Side-chain requirements of a minibinder for an Auritidibacter oxidoreductase

The starting design was a 69-residue minibinder with three helices and an N-terminal loop, set against an oxidoreductase from Auritidibacter. All structures and binding effects described here were computed, and however plausible, they remain unmeasured predictions.

Target sequence: MTATSFDVFSELRADLTQDISPHNLRHALEQYPTGVVALAGYAQGVKEGLVATSFTVGVSVEPPLVSFAIQNHSRTWPRMREADHIGVSIMGSRQSHICAQLASRSKDRFAGLDLRYSERGSIFLQGAAQWLDTSVYAELPAGDHHIVLLEVHGLASSTEQTSPLVRHRRAFRDLKTAEGNE

Starting binder sequence: MPFFLDDMSAKEFVEFLKEEYKRNPDDPEWRRFFERFLKEAEDGAPFDDLDNPGRLDKEDLEELRRILR

The two are predicted to dock like this:
């Protein structure tokens, strides 16, 4: 019984698959809930923006770093990385349609959005739960993506009790507080 | 199904919109976005221009119109 006593997946009451196809990988990974951020900034006089579900906090405290992953063939990121600063908006629960707009790749993906600007070219969306003023710190190869590390220069939280937007199982979802009944 | 929201092709984005509309059929913000997106697509298939490798064809647009009804 030595082999079965060391089979951790049997102990977890789970079946191992080693079929790591794109389909199986995506299906498994979409079970992990994420936040949703908008990244936006002025690059060479043009507003550039994208939406990401790979955003990660707590990468480093000193220096203060956050990160996201971007496809190596992204057409937006090479332009946007030229920005002096990049605004990060941690999207609020009522902003899922704005995420769709930013992802749409339309000619004016910012049309009708309520934007705020910093002197360094960061672009922030009103109605978000939190805002980070950032700049590119480093970019790291990661297979068919690369990881962008962003250094945080400033931060703010909304005073309007905005719940963060969540992406889980291919759906936008709201968080429910532990109180539940308020 | 797309891995990241910002990585979607045109066809993947249409499927994403169909799923989100099913979840938000009475949300006026989603309806306004959907209507504006459809109008822009009818006026010039925005996915072909700069950032998307695909193209919406007439059947994609008719499907989106049916969903919007």
């Amino acid at each position: 019984m030595t082999a079965t006593s060391f089979d951790v997946f049997s102990e977890l009451r789970a079946d191992l698959t080693q079929d790591i196809s794109p389909h199986n990988l995506r299906h498994a990974l979409e079970q992990y809930p994420t936040g949703v951020v908008a990244l936006a900034g002025y690059a060479q006089g043009v507003k550039e923006g994208l939406v990401a579900t790979s955003f990660t906090v707590g990468v480093s405290v000193e220096p203060p770093l956050v990160s996201f992953a971007i496809q190596n063939h992204s057409r937006t990121w090479p332009r946007m990385r030229e920005a002096d600063h990049i605004g990060v908006s941690i999207m609020g629960s009522r902003q899922s349609h704005i995420c769709a707009q930013l992802a749409s790749r339309s000619k004016d993906r910012f049309a009708g959005l309520d934007l705020r600007y910093s002197e360094r070219g960061s672009i922030f969306l009103q109605g978000a739960a939190q805002w980070l003023d950032t700049s590119v710190y480093a970019e790291l190869p990661a297979g068919d993506h690369h990881i962008v590390l962003l250094e945080v220069h400033g931060l703010a939280s909304s005073t309007e009790q905005t719940s963060p937007l969540v992406r889980h199982r291919r759906a936008f979802r709201d968080l429910k507080t532990a109180e539940g009944n308020e | 199904m797309p891995f990241f929201l910002d990585d979607m092709s045109a066809k993947e984005f249409v499927e994403f919109l169909k799923e989100e509309y099913k979840r938000n059929p009475d949300d006026p913000e989603w309806r306004r976005f959907f209507e504006r997106f459809l109008k822009e697509a009818e006026d010039g298939a925005p996915f072909d221009d700069l950032d998307n490798p695909g193209r919406l064809d007439k059947e994609d647009l008719e499907e989106l119109r049916r969903i919007l009804r």

The binder's loop lay across the target's Val51, Thr53 and His145. Its first two helices set Phe16, Trp30 and Phe33 against the target helix bearing Ala100, while its Glu20 formed a salt bridge with the target's Arg167. Each trial modified the best design so far, termed the template. Throughout, substituted residues are the binder's and their contact partners the target's.

1. The first trial put serine in place of Met1, aspartate in place of Phe4, proline in place of Ser9 and methionine in place of Phe13. Met1 had grazed Arg26, Phe4 had touched Ser54 and His145, Ser9 had lacked a steady partner, and Phe13 had contacted Ala103 and Ser104. The binder was now predicted to bind more readily and became the template. Ser1 hydrogen-bonded to His145, Asp4 met Ile70, Pro9 met Arg105, and Met13 kept the old contacts. The binder's Leu5 gained a backbone hydrogen bond with Val51, suggesting a better-seated loop.

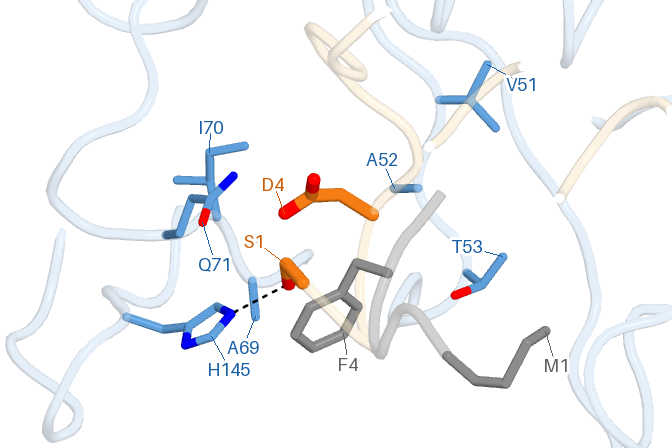
Aspartate in place of Phe4 and serine in place of Met1 near the target's Ile70, Gln71 and His145, with old side chains gray, new ones orange and target residues blue. Throughout, dashed lines are the polar contacts of just the one model drawn; only those that persist from model to model count as bonds in the text.

2. Isoleucine replaced Met13, arginine replaced Glu20 and aspartate replaced Glu40. Met13 had touched Ala103 and Ser104, Glu20 had paired with Arg167, and Glu40 had hydrogen-bonded to Ser106 and Lys107. According to the prediction, this variant bound far worse than the template. No reliable pose emerged, although repulsion between Arg20 and the target's Arg167 was a plausible contributor.

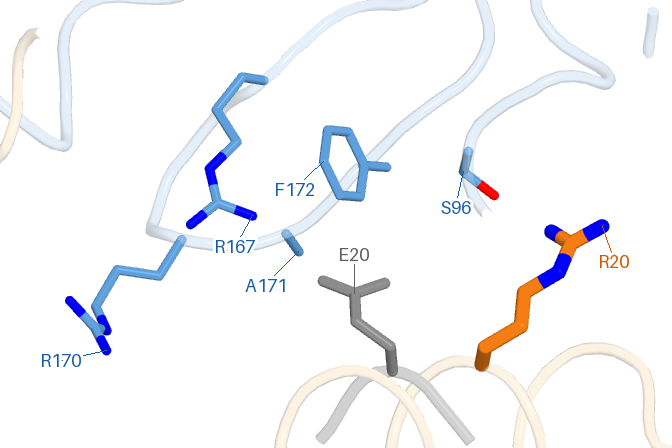
Arginine in place of Glu20 near the target's Arg167 and Phe172.

3. Histidine took the place of Ser1, tyrosine of Phe3, glutamate of Pro9 and valine of Glu20. Ser1 had bonded to His145, Phe3 to the backbone of Thr53 and Ser54, and Glu20 to Arg167, while Pro9 had rested on Arg105. The resulting binder greatly underperformed the template in modelled binding. The pose shifted, leaving His1 on His145, Tyr3 on Leu29 and Val20 on Ser96 and His97. Losing both the salt bridge and backbone pairing probably contributed.

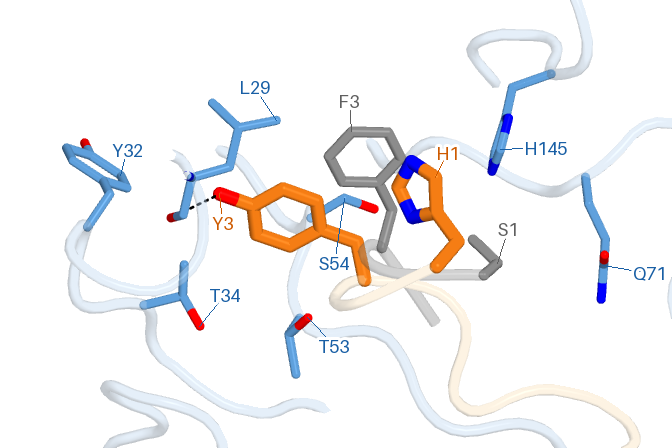
Tyrosine in place of Phe3 and histidine in place of Ser1 near the target's Leu29, Ser54 and His145.

4. Tryptophan was put in place of Phe3, leucine in place of Met8 and proline in place of Asp48. Phe3 had lain against Ser54 and His145, Met8 had backbone-bonded to Ala103, and Asp48 had brushed Arg105. These substitutions were expected to weaken the complex. Trp3 reached Leu29 but lost Ser54, and Leu8 added packing against Ala103. The contacts offered no clear explanation.

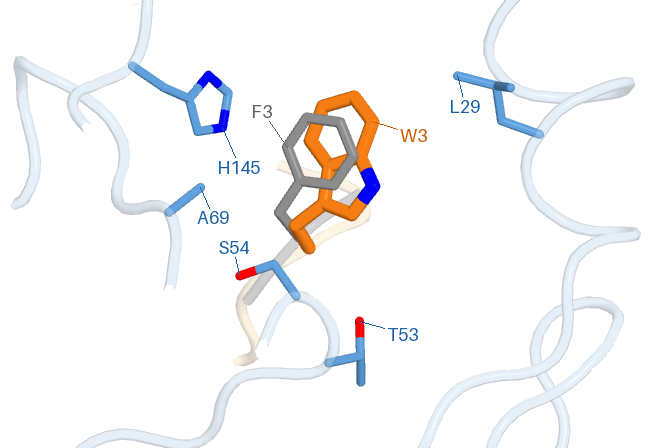
Tryptophan in place of Phe3 near the target's Leu29, Thr53 and His145.

5. Tryptophan again replaced Phe3, the neighbor of Ser54 and His145, now with leucine in place of Phe34 and phenylalanine in place of Ala45, neither previously in steady contact. The set was predicted to be beneficial for binding and became the template. Trp3 spanned Leu29, Ser54 and His145 with its backbone pairing intact, Phe45 covered Ser106 and Lys107, and Leu34 made no lasting contact. The larger rings plausibly buried more surface, suggesting that the previous loss arose from Leu8 or Pro48.

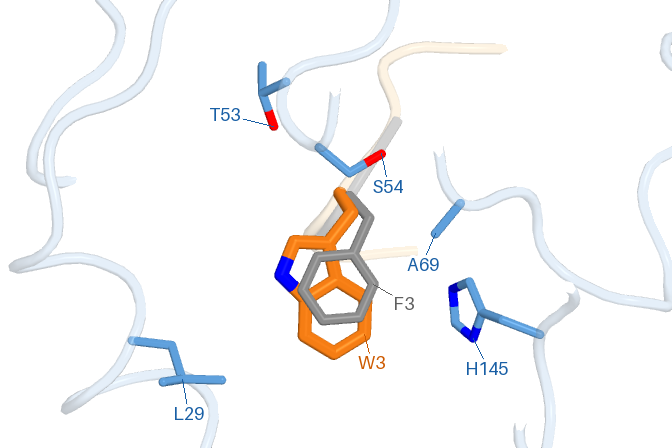
Tryptophan in place of Phe3 beside the target's Leu29, Ser54 and His145.

6. Asparagine replaced both Asp6 and Phe33, glutamate replaced Asp7, and methionine replaced Phe37. Asp6 had hydrogen-bonded to Thr76, Asp7 had bridged Arg75 and Arg105, Phe33 had covered Ala100 and Gln101, and Phe37 had grazed Ser106. The prediction was a large reduction in binding. In a shifted pose, Asn6 lost Thr76, Glu7 lost both arginines and Asn33 bonded to the His97 backbone. Glutamate preserved the charge, but perhaps not the geometry needed to pair it.

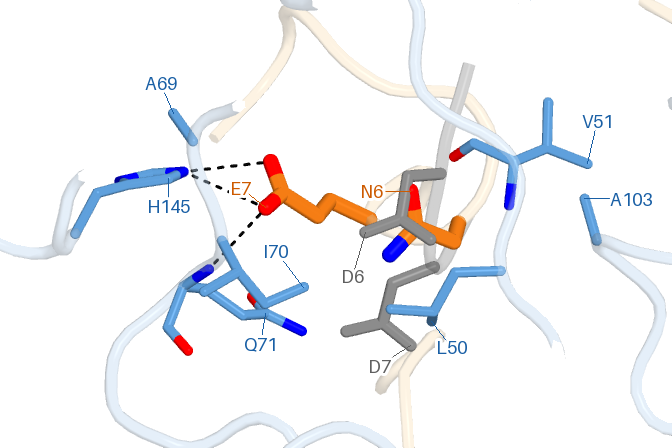
Glutamate in place of Asp7 and asparagine in place of Asp6 near the target's Leu50 and Gln71, with the old binder overlaid on the new pose.

7. Glutamate took the place of Asp4, leucine of Pro9 and tyrosine of Phe33. The old residues had touched Ile70, Arg105, and Ala100 with Gln101, respectively. The binder was now predicted to bind far less readily. Glu4 added a hydrogen bond to Gln71 and Tyr33 kept its partners, but Leu9 scarcely reached Arg105, and the binder's Phe45 left Ser106 and Lys107. Proline's rigidity may have helped organize this edge of the interface.

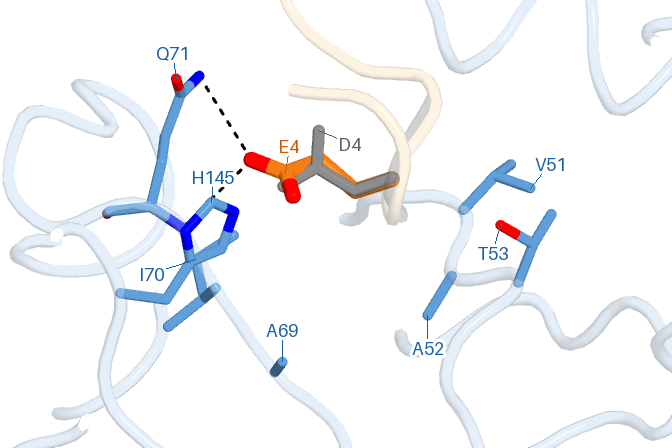
Glutamate in place of Asp4 near the target's Ile70 and Gln71.

8. Glutamate again replaced Asp4, and phenylalanine replaced both Leu5 and Glu29. Asp4 had touched Ile70, Leu5 had contacted Val51 and Phe172, and Glu29 had rested on His97. According to the prediction, the variant bound about as well as the template, which was retained. Glu4 bonded to Gln71, Phe29 stayed on His97, and Phe5 extended to Thr53, Cys99 and Arg167. The pocket apparently accommodated a ring, though the binder's Trp3 lost Ser54.

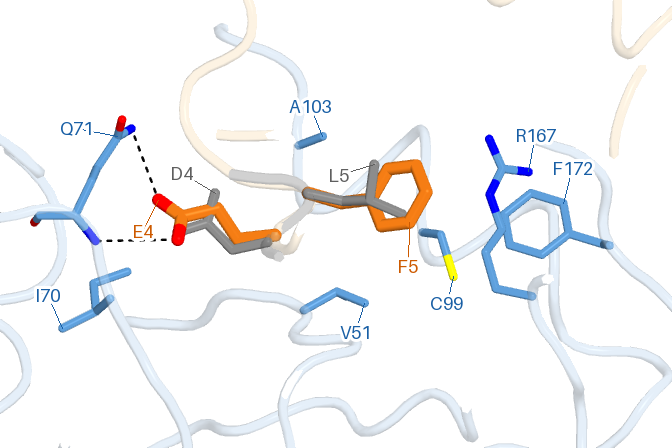
Phenylalanine in place of Leu5 and glutamate in place of Asp4 near the target's Val51, Gln71 and Phe172.

9. Histidine replaced Leu5, tyrosine Arg36, glutamine Glu40 and valine Phe47. Leu5 had contacted Val51 and Phe172, Arg36 had bonded to Gln101, Glu40 to Ser106 and Lys107, and Phe47 had covered Arg105 and Ser106. This binder fell far short of the template in modelled binding. Tyr36 bonded to Ser106 and Asp108, but His5 and Gln40 made only glancing contacts and Val47 no steady ones. Polar histidine probably suited the hydrophobic pocket poorly.

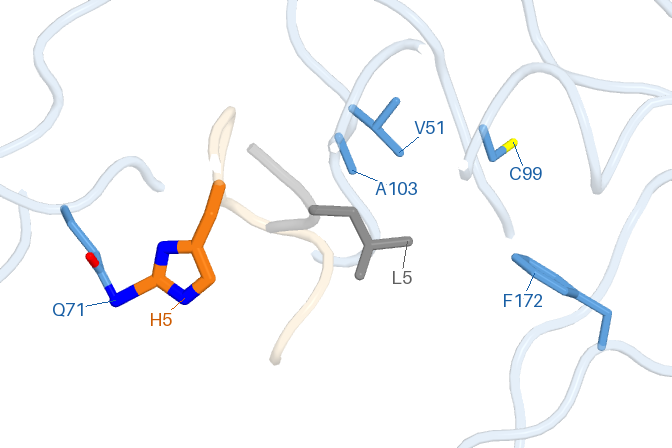
Histidine in place of Leu5 near the target's Val51 and Phe172.

10. Asparagine replaced Asp6 and Trp30, leucine replaced Met8, and glutamine replaced Arg23. Asp6 had bonded to Thr76, Trp30 had covered Ser96, His97 and Ala100, Met8 had touched Ala103, and Arg23 had touched Ala171. The changes were expected to weaken the complex greatly. Leu8 and Gln23 kept their partners, but Asn6 lost Thr76 and Asn30 merely brushed His97. Removing the broad indole likely cost packing, and the binder's Asp7 also lost Arg75 and Arg105.

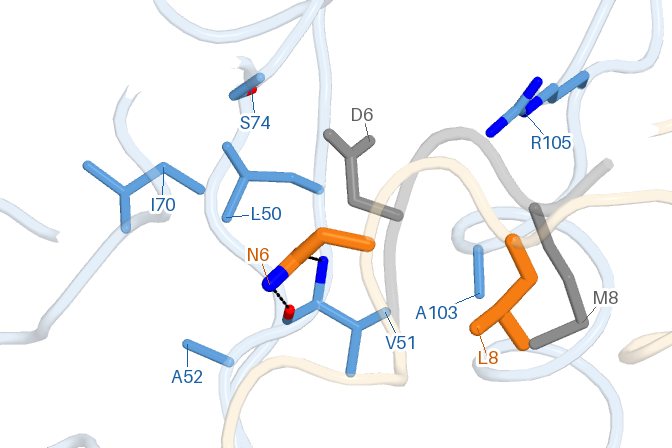
Asparagine in place of Asp6 and leucine in place of Met8 near the target's Leu50, Ile70 and Ala103.

11. Phenylalanine took the place of Pro2, methionine of Trp3 and tyrosine of Glu20. Pro2 had touched Arg26, Trp3 had spanned Leu29, Ser54 and His145, and Glu20 had paired with Arg167. The combination was predicted to be highly detrimental to binding. Phe2 added Leu29, but Met3 kept only a hydrogen bond to Thr53, and Tyr20 found no steady partner. Two anchors had apparently been loosened together.

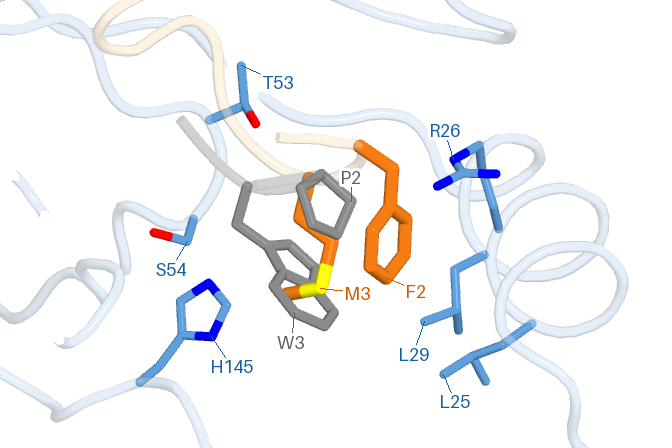
Methionine in place of Trp3 and phenylalanine in place of Pro2 near the target's Arg26, Leu29 and Thr53.

12. Glycine was put in place of Glu29, asparagine in place of Gly54 and leucine in place of Ile67. Only Glu29 had steadily touched the target, at His97. The prediction was enhanced binding, and this design became the template. Gly29 hardly reached His97 and the other two remained without steady partners. The contacts did not explain the gain, which may have arisen within the binder's own fold.

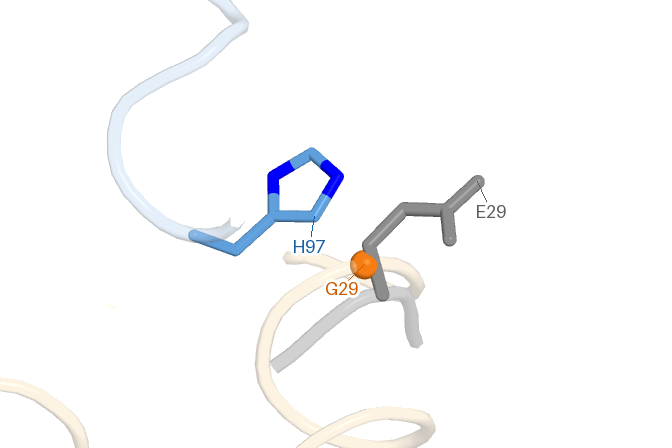
Glycine in place of Glu29 near the target's His97.

13. Leucine replaced Phe16, proline replaced Asp48 and isoleucine replaced Leu61. Phe16 had lain against Ala100 and Phe172, Asp48 had paired with Arg105, and Leu61 had lacked a steady partner. The binder was now predicted to bind much less readily. Leu16 only grazed its site, Pro48 lost Arg105, and the binder's Glu20 lost its bridge to Arg167. The smaller side chain probably underfilled the space beside Phe172.

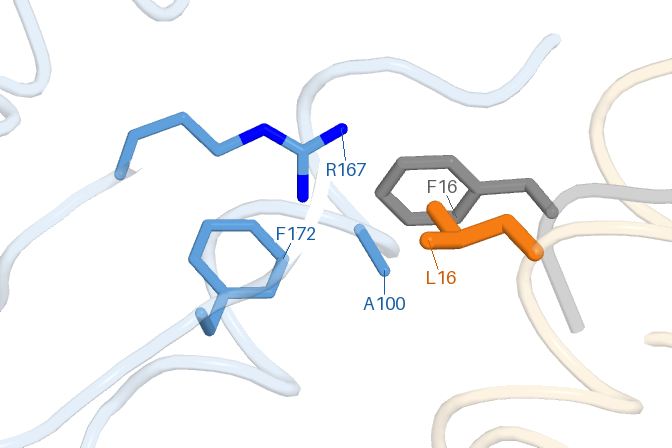
Leucine in place of Phe16 near the target's Ala100, Arg167 and Phe172.

14. Leucine took the place of Met8, aspartate of Gly29 and isoleucine of Leu38. Met8 had contacted Ala103, Gly29 had skimmed His97, and Leu38 had made no lasting contact. According to the prediction, the variant bound far worse than the template. Leu8 kept Ala103 and Asp29 met His97, while the binder's Trp30 lost Phe172 and its Phe33 lost Ser104. The second helix may have been disturbed, although Leu8 also accompanied every earlier trial's loss in which it appeared.

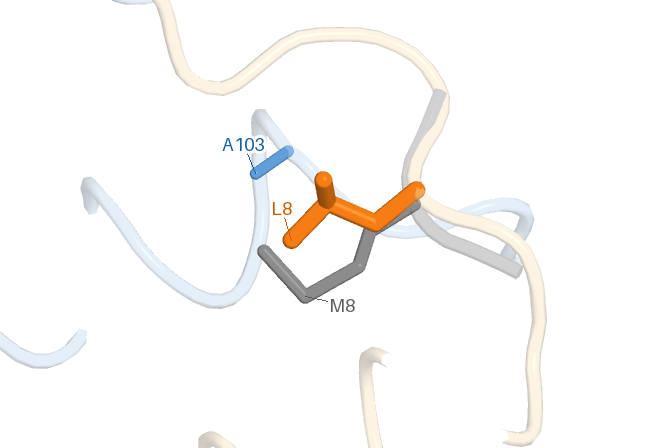
Leucine in place of Met8 near the target's Ala103.

15. Aspartate replaced Leu5, proline replaced Glu20 and alanine replaced Phe45. Their predecessors' partners had been Val51 and Phe172 for position 5, Arg167 and Phe172 for 20, and Ser106 and Lys107 for 45. This binder greatly underperformed the template in modelled binding. The pose moved, Asp5 made only faint contacts, and Pro20 and Ala45 held none steadily. A charge at a hydrophobic site and a proline within a helix were both plausible liabilities.

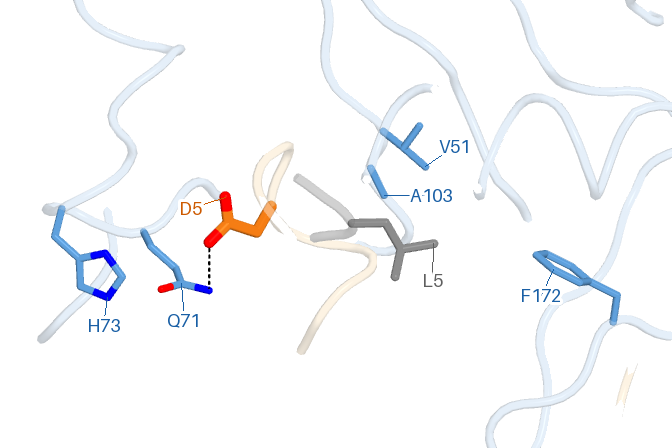
Aspartate in place of Leu5 near the target's Val51, Gln71 and Phe172.

16. Glutamate replaced Pro9, valine replaced Phe16 and serine replaced Glu40. Pro9 had rested on Arg105, Phe16 on Ala100 and Phe172, and Glu40 had bonded to Ser106 and Lys107. The substitutions were expected to weaken the complex markedly. In an altered pose, Glu9 paired with Arg105 and Val16 kept its partners, but Ser40 disengaged. The binder's Glu20 again lost Arg167, suggesting that the ring at position 16 supported that bridge.

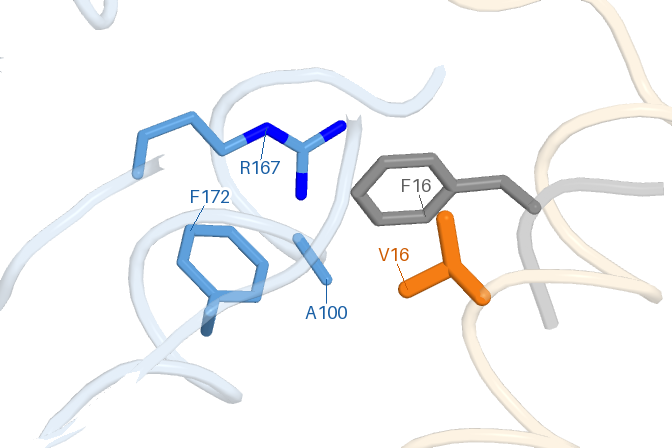
Valine in place of Phe16 near the target's Ala100, Arg167 and Phe172.

17. Methionine took the place of Trp3, glutamate of Asp4 and leucine of Met13. Trp3 had contacted Leu29, Thr53 and His145, Asp4 had lightly touched Ile70 and nearby residues, and Met13 had touched Ser104. The set was predicted to be strongly detrimental to binding. Met3 relocated to Arg167 and Phe172, Glu4 grazed Gln71 and Ala103, and Leu13 lost contact. Without the indole, the loop seemingly slipped from its site.

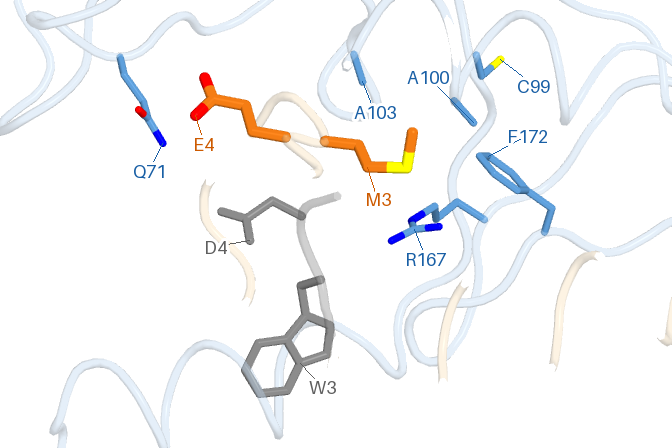
Methionine in place of Trp3 and glutamate in place of Asp4 near the target's Gln71, Arg167 and Phe172, with the old binder overlaid on the new pose.

The best design was that of trial 12, which also carried the substitutions of trials 1 and 5. It was predicted to bind far better than the starting design, with a confidently modelled interface.

Final binder sequence: SPWDLDDMPAKEMVEFLKEEYKRNPDDPGWRRFLERFLKEAEDGFPFDDLDNPNRLDKEDLEELRRLLR

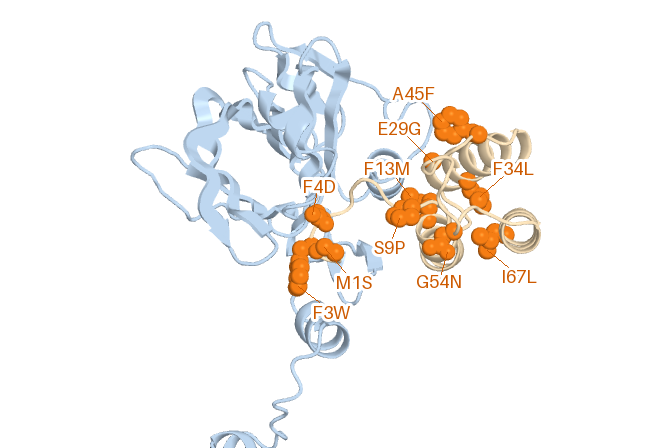
The final complex, with the target pale blue, the binder pale orange and side chains differing from the start as orange spheres.

Because substitutions came in groups, individual preferences remained inferences. The predictions favored a binder loop paired through its backbone with the target's Val51, Thr53 and Ala103, carrying a large aromatic at position 3 against Leu29 and His145 and leucine or phenylalanine at 5 against Val51 and Phe172. They favored aromatics at binder positions 16, 30 and 33 over the target's Ala100, and at 45 and 47 beside its Ser106. Acidic binder residues suited the polar rim: Asp6 for Thr76, Asp7 for Arg75 and Arg105, Glu20 for Arg167, Glu40 for Ser106, and Asp48 for Arg105. The predictions disfavored designs with polar residues at binder position 5, smaller side chains at the aromatic anchors, leucine at 8, or replacements for Pro9, Glu20 or Glu40.